Our target is a protein from Evtepia gabavorous that contains the C-terminal domain of the sporulation initiation factor Spo0A.

Here is the target sequence, which may cover just one domain: MNAIIQDIMRPFGVTPRYAGFPMLVASVELYLEDPNRLSAVIDEIYKPAAKRCRCTSDNVERNIRTIIQQAWRKDPAKLREMAGYTLFTYPKVSEFIEIIAREAEKRKKSSV

We start from this 74-residue minibinder: NHPDEDDGRPFEQASPETRAAIDALVTEIRALAAKLPPEPRKEYRSQADDSRKDGNLSYLRFMLTEVRQHVAAQ

Backbone model:
Amino acid sequence: MNAIIQDIMRPFGVTPRYAGFPMLVASVELYLEDPNRLSAVIDEIYKPAAKRCRCTSDNVERNIRTIIQQAWRKDPAKLREMAGYTLFTYPKVSEFIEIIAREAEKRKKSSV
Amino acid sequence: NHPDEDDGRPFEQASPETRAAIDALVTEIRALAAKLPPEPRKEYRSQADDSRKDGNLSYLRFMLTEVRQHVAAQ
């Protein structure tokens, strides 16, 4: 999963040196285990991801938002394309987790 | 990454000068967003509030340029 998300994020200028990168990977993995976790994103994604990354749930949300903002600033057209729905500005963290998870799963199928 | 450390502090931990700059940007973004249709207006207001909470002065400056472009394109 980490390597696939690196490939997805590389065109946006996002690398593993971003503090939010391991938090994004953990959040995507948690979502893929149970998509219903987005129903309560703080308790079901941010808190477990924070535990894995040894930080706070506020840190997870804030640092992932920084990644989203970088991606949107760099290439909003590509992020709109990946989303497959209208984005007037950068997506929310919960939306971005879903967008990246879908792209990661699509790429796993294509590499087979 | 070093130039963004103060910009990356949460609003409550930022200097008075940084908080004032953030609030000025949010006020201007909100005034411009009010000229947009309801859906982008709501999105910009929500995202400006998030960037304010994050203390992200740099992104608020970018957001201002973006919302100006949307208003001009109407």
């Amino acid at each position: 999963m980490n390597a696939i998300i690196q490939d997805i994020m590389r065109p946006f200028g996002v690398t593993p040196r971003y503090a939010g990168f391991p938090m994004l990977v953990a959040s995507v993995e948690l979502y893929l285990e149970d998509p219903n976790r987005l129903s309560a994103v703080i308790d079901e994604i941010y808190k477990p991801a924070a535990k894995r990354c040894r930080c706070t749930s506020d840190n997870v949300e804030r640092n992932i938002r920084t990644i989203i903002q970088q991606a949107w600033r760099k290439d909003p057209a590509k992020l709109r394309e990946m989303a497959g729905y209208t984005l007037f500005t950068y997506p929310k963290v919960s939306e971005f987790i879903e967008i990246i998870a879908r792209e990661a799963e699509k790429r796993k199928k294509s590499s087979v | 990454n070093h130039p963004d450390e103060d910009d990356g502090r949460p609003f409550e931990q930022a200097s008075p000068e940084t908080r004032a700059a953030i609030d000025a940007l949010v006020t201007e973004i909100r005034a411009l967003a009010a000229k947009l249709p309801p859906e982008p207006r709501k999105e910009y207001r929500s995202q400006a509030d998030d960037s304010r909470k994050d203390g992200n002065l740099s992104y608020l400056r970018f957001m201002l340029t973006e919302v100006r472009q949307h208003v001009a394109a109407q």

The site on the target has two parts. A helical face presents Glu61, Arg62, Arg65, Gln69, Trp72 and Arg73, and beside it a loop runs from Thr86 to Lys92, carrying the aromatic Phe88 and Tyr90. The binder meets them with its second and third helices and nearby loops. Every structure and binding effect I describe is a computer prediction, with nothing measured. All mutations are in the binder, and each design is built on the current lead and compared with it.

We begin with the mutant Tyr44Phe, and target binding is predicted to be enhanced. In the binder's second helix, the tyrosine rests against the target's Thr89. Phenylalanine keeps that contact and reaches Phe88 as well, as does the binder's His70, although its Gln47 gives up a hydrogen bond to the target's Tyr90. A ring without a hydroxyl plausibly sits more comfortably beside this nonpolar patch. This design becomes the current lead.

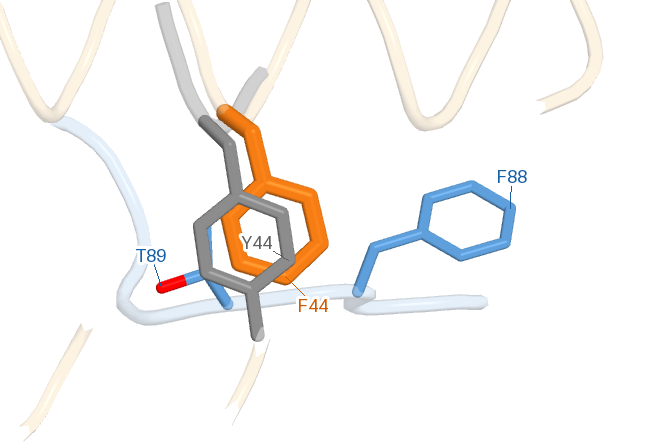
Tyr44Phe beside the target's Phe88 and Thr89, with the old side chain gray, the new one orange and target residues blue. Throughout, dashed lines are the polar contacts of just the one model drawn; the text counts only contacts that most of the models share.

With His2Asn+Glu39Gln, the modelled binder grips the target about the same. Loop position 2 has no lasting contact either way, and position 39, in the second helix, lies against the target's Phe88 whether charged or neutral. The binder's Glu43 picks up contact with that ring and hydrogen bonds to the loop backbone, while its Glu66 loses a bond to the target's Thr89. The trade seems to even out, and the lead stands.

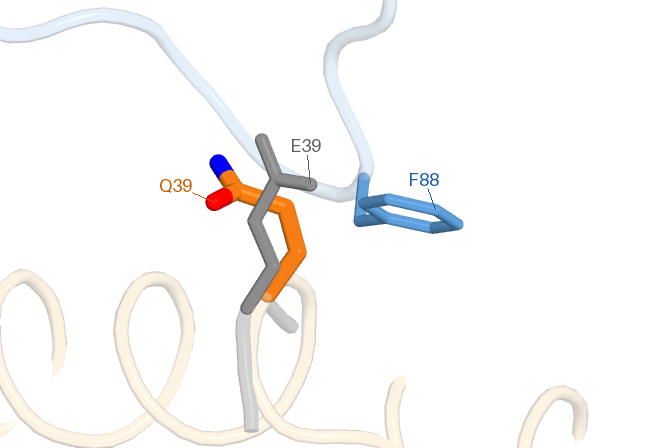
Glu39Gln next to the target's Phe88.

With Glu39Gln applied alone, binding is again expected to be maintained. The same contacts come and go, so the glutamine is enough for that rearrangement, and position 2 appears to matter little. We keep the lead.

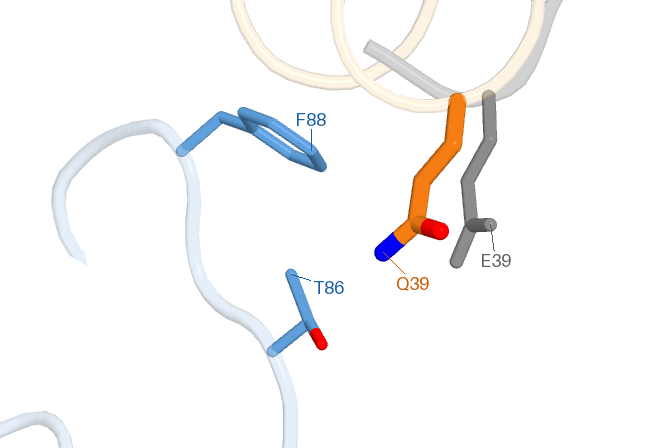
Glu39Gln with the target's Thr86 and Phe88.

Next comes the mutant Pro10Glu+Ser51Arg+Tyr59Leu, and predicted binding is greatly diminished. In the lead, the binder's loop residue Pro10 leans on the target's Arg62, Ser51 in the second helix hydrogen bonds to Gln69 and Tyr90, and Tyr59 in the third covers Gln69, Arg73 and Tyr90. The mutant has no reliable placement on the target. A long, positive side chain may fit poorly in the serine's niche on this arginine-rich face, but any of the three mutations could be responsible.

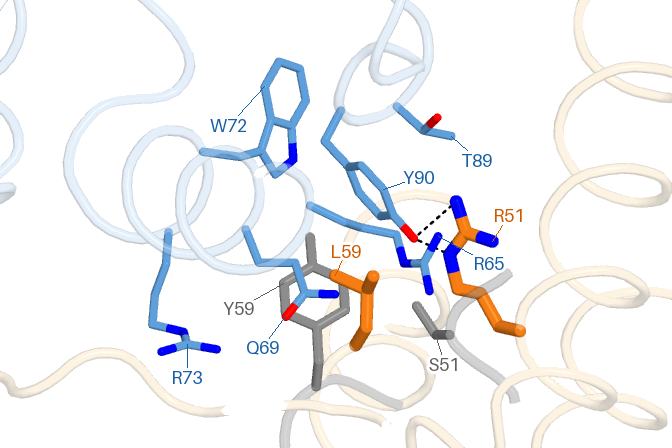
Tyr59Leu and Ser51Arg among the target's Arg65, Gln69, Trp72, Arg73, Thr89 and Tyr90.

With Phe44His+Asp50Ser+Met63Tyr, the binder is predicted to grip far worse, and the model cannot settle how it docks. The ring against the target's Phe88 and Thr89 becomes more polar, and the third-helix methionine touching Tyr90 becomes bulkier. In the second helix, we also remove the charge that pairs with the target's Arg65 and Lys92. Each is a plausible cost, and we cannot separate them.

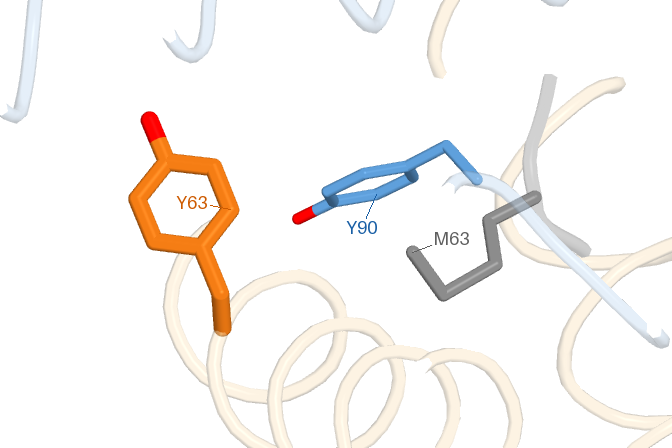
Met63Tyr near the target's Tyr90, with the variant overlaid on the lead's pose.

With Asp54Glu applied, computed binding is sharply reduced. This second-helix aspartate nestles against the target's Arg62 and Arg65, bonding to the first through its backbone and forming a salt bridge with the second. Glutamate keeps only the salt bridge. The binder shifts, and its Gly8 and Pro10 both let go of Arg62. Since the charge is unchanged, the likely problem is reach: one extra methylene seems enough to unseat this end of the interface.

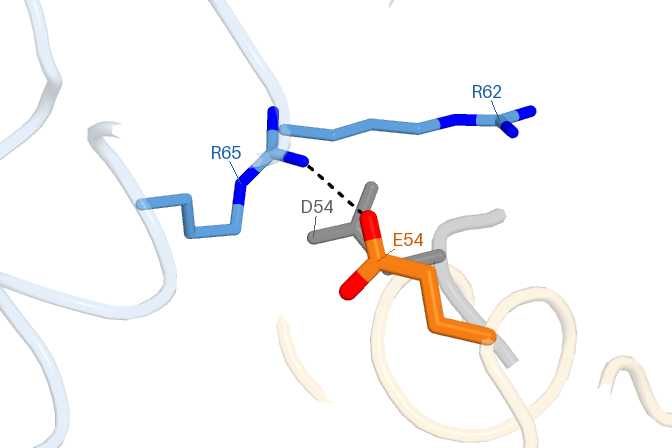
Asp54Glu beside the target's Arg62 and Arg65.

For the mutant Pro10Phe+Tyr59Trp+Phe62Asp, predicted binding is diminished. Phenylalanine at 10 touches the target's Asp58 as well as Arg62, and tryptophan at 59 gains a hydrogen bond to Gln69 but leaves Tyr90. In the third helix, aspartate at 62 replaces a ring's contact with the target's Arg73 by a salt bridge. Exposed salt bridges compete with water, so the new bonds may not repay the lost aromatic packing. The lead is unchanged.

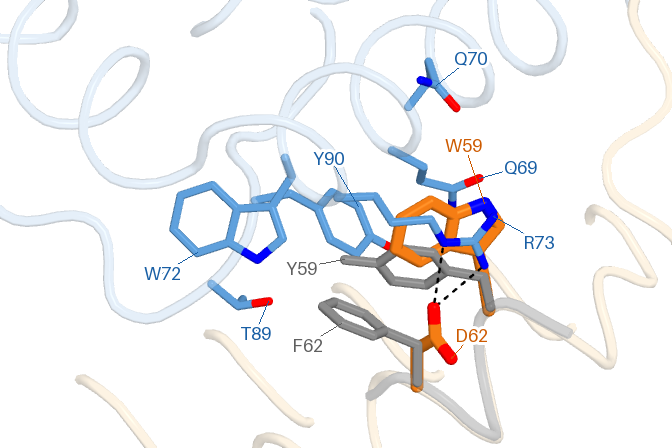
Tyr59Trp and Phe62Asp with the target's Gln69, Gln70, Trp72, Arg73, Thr89 and Tyr90.

With Tyr59His+Phe62Asn+Glu66Phe, the binder is expected to grip much worse, and no convincing complex emerges. All three sit in the third helix. The large rings covering the target's Gln69, Arg73 and Tyr90 give way to smaller, polar groups, while phenylalanine cannot make the glutamate's hydrogen bonds to Trp72 and Thr89. Presumably this face no longer matches the target.

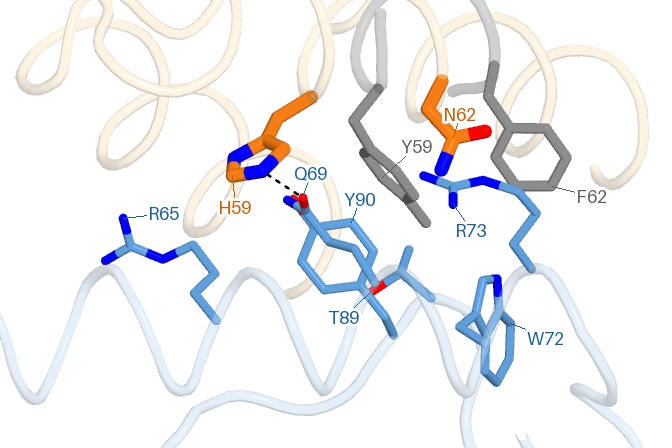
Tyr59His and Phe62Asn facing the target's Arg65, Gln69, Trp72, Arg73, Thr89 and Tyr90.

With His2Asn+Glu39Gln+Asn56Ser applied, predicted binding is enhanced. Position 2 stays free, Gln39 stays on the target's Phe88, and the binder's Glu43 again engages that residue. The first two mutations were neutral together, so in this background the gain points to Asn56Ser, in the loop between the second and third helices. Yet the asparagine hydrogen bonds to the target's Gln69 and serine merely grazes it, so the contacts do not explain the improvement. All three go forward into the new lead.

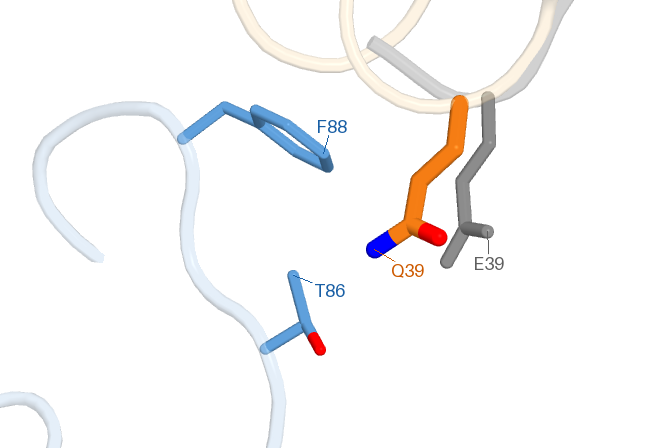
Glu39Gln alongside the target's Thr86 and Phe88.

Now take the mutant Pro40Thr+Phe44Met+Lys53Leu, where computed binding is severely diminished and the docking becomes uncertain. Leucine removes a positive charge near the target's Arg65, which might seem helpful. But the same helix also loses the proline against the target's Phe88 and the ring against Phe88 and Thr89. Those rigid surfaces may be hard to replace, though no mutation is isolated here.

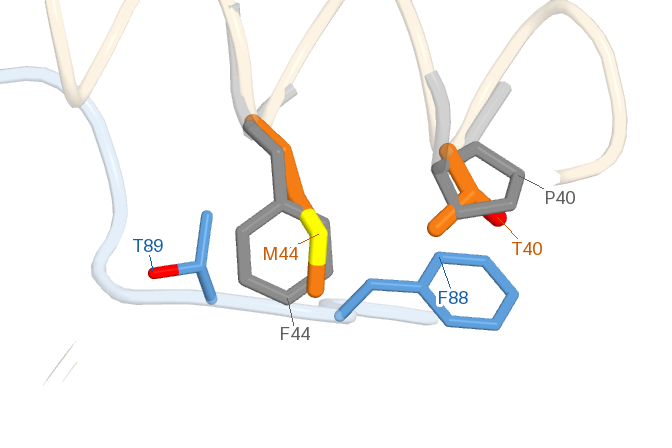
Phe44Met and Pro40Thr at the target's Phe88 and Thr89, with the variant overlaid on the lead's pose.

With Glu43Asn+Phe62Leu, the modelled binder grips far worse. The second-helix glutamate touches the target's Phe88 and hydrogen bonds to the backbone there and at Thr89, whereas the shorter asparagine hardly gets there. Leucine likewise only brushes Trp72 and Arg73, where phenylalanine lay against the arginine. The binder's Ser51 and Tyr59 lose contacts too, suggesting that the smaller side chains loosen the whole fit.

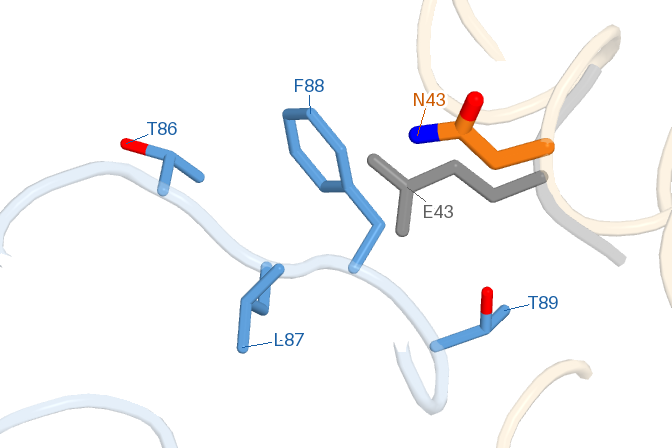
Glu43Asn along the target's Thr86, Leu87, Phe88 and Thr89.

With Pro40Leu+Ser46Asn applied, binding is presumably reduced, according to the model. Position 46, in the second helix, loses only a faint touch on the target's Lys92. Leucine at 40, however, scarcely meets Phe88, and the binder's Gln39 and Glu43 come off that ring as well, despite new hydrogen bonds to the target's Thr89. I infer that the compact proline helps seat this stretch of helix. The lead stays.

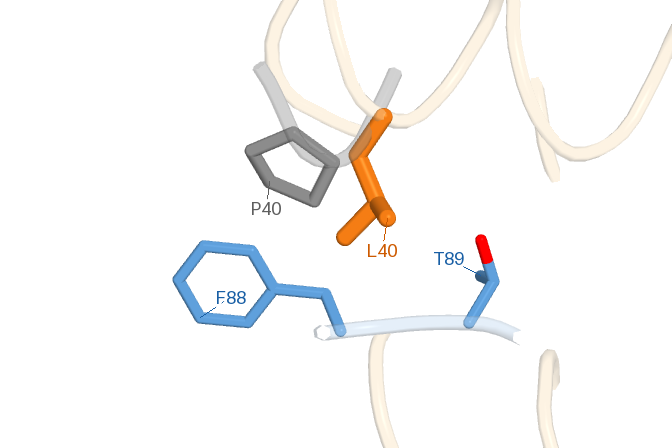
Pro40Leu near the target's Phe88 and Thr89.

In the mutant Gln47Met+Asp50Ser, predicted binding is greatly diminished, with no dependable pose. The glutamine, midway along the second helix, lies on the target's Thr89 and Tyr90 and hydrogen bonds to the backbone of Tyr90 and Pro91. Methionine has a similar size but lacks the amide, and serine cannot form the aspartate's salt bridge to Arg65. Both designs containing Asp50Ser fare badly, although it is never tested alone.

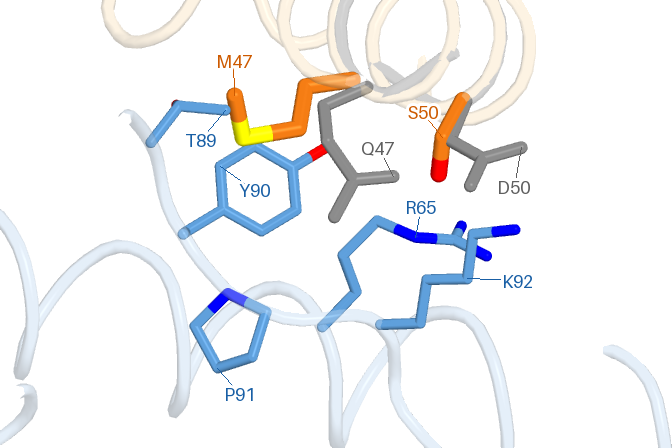
Gln47Met and Asp50Ser with the target's Arg65, Thr89, Tyr90, Pro91 and Lys92, with the variant overlaid on the lead's pose.

With Glu66Asp, the binder is computed to grip much worse. The glutamate hydrogen bonds from the third helix to the target's Trp72, but aspartate only skims Trp72 and Phe88. Among other rearrangements, the binder's Gln47 loses its bond to the target's Pro91. Compare position 54, where lengthening an acid hurts. Here shortening one does, so each apparently needs its own particular reach.

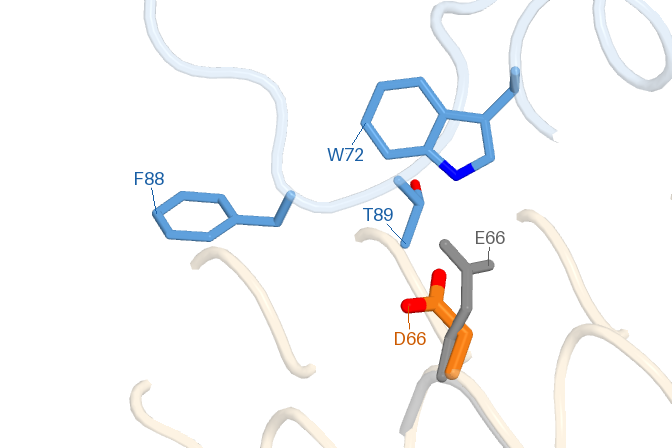
Glu66Asp beside the target's Trp72, Phe88 and Thr89.

With Ser51Thr+Tyr59Leu applied, predicted binding is strongly reduced. Threonine keeps the hydrogen bond to the target's Tyr90 but misses Gln69. Leucine still touches both and adds Arg73, so the damage seems to be spread more widely. New polar contacts form, but the binder's Gly8, Glu43 and Asp50 lose their bonds to the target's Arg62, Phe88 and Arg65, respectively.

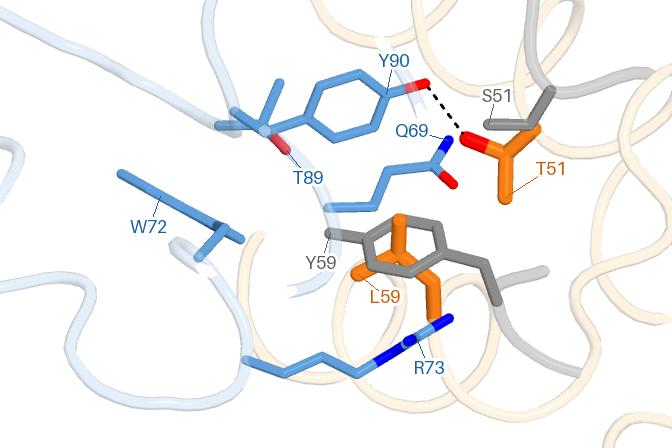
Tyr59Leu and Ser51Thr with the target's Gln69, Trp72, Arg73, Thr89 and Tyr90.

For the mutant Ser51Thr+Phe62Tyr, predicted binding is enhanced. This time threonine bonds to both the target's Gln69 and Tyr90, and tyrosine keeps an aromatic ring on Arg73. The binder's Gln39 gains a bond to the target's Thr86 backbone, while its Met63 leaves Tyr90. Neither mutation can take the credit alone, but threonine is evidently tolerated, which casts suspicion on Tyr59Leu in the previous design. This becomes the current lead.

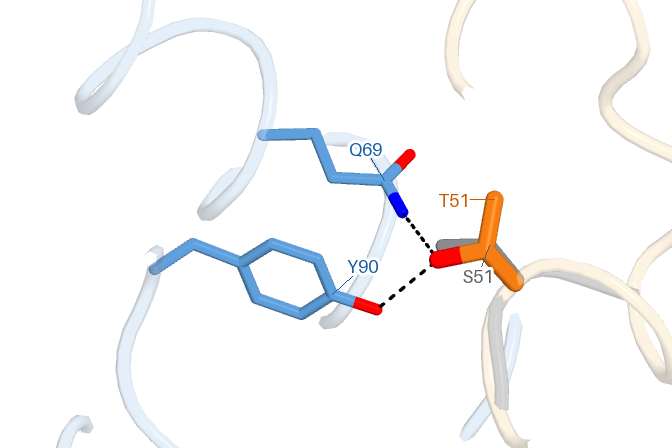
Ser51Thr with the target's Gln69 and Tyr90.

That lead is the best design overall, carrying His2Asn+Glu39Gln+Tyr44Phe+Ser51Thr+Asn56Ser+Phe62Tyr. It has a confidently modelled interface and is predicted to bind far better than our starting point.

Here is its sequence: NNPDEDDGRPFEQASPETRAAIDALVTEIRALAAKLPPQPRKEFRSQADDTRKDGSLSYLRYMLTEVRQHVAAQ

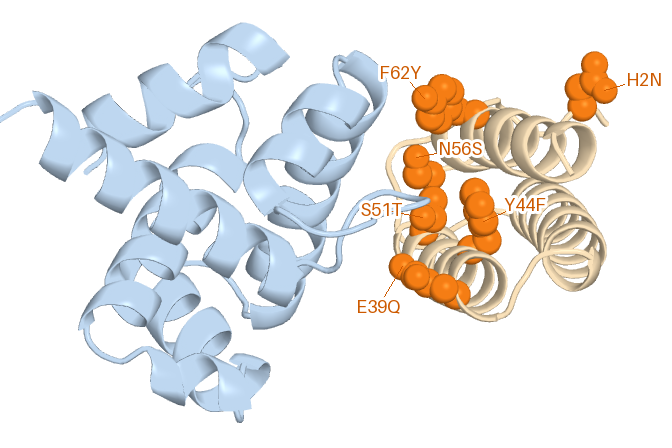
The final complex, with the target pale blue, the binder pale orange and side chains that differ from the start as orange spheres.

So what does this target want? Against its loop, the predictions favor close packing around Phe88 and Thr89 from the binder's Pro40 and Phe44, with Glu43 and Gln47 reaching the exposed backbone. Against the target's Arg62 and Arg65, they favor short acids at binder positions 50 and 54, with Gly8 and Pro10 held on Arg62. Around the target's Gln69, Arg73 and Tyr90, they favor small hydroxyl side chains at binder positions 51 and 56, tyrosine at 59 and an aromatic ring at 62. The target's Trp72 is best met by a full-length glutamate at 66.

The predictions most clearly discourage changing the length of the acids at 54 and 66. On the looser evidence of combined mutations, they also argue against removing the charge at 50, the polar reach at 43 and 47, or the rings at 40, 44, 59 and 62.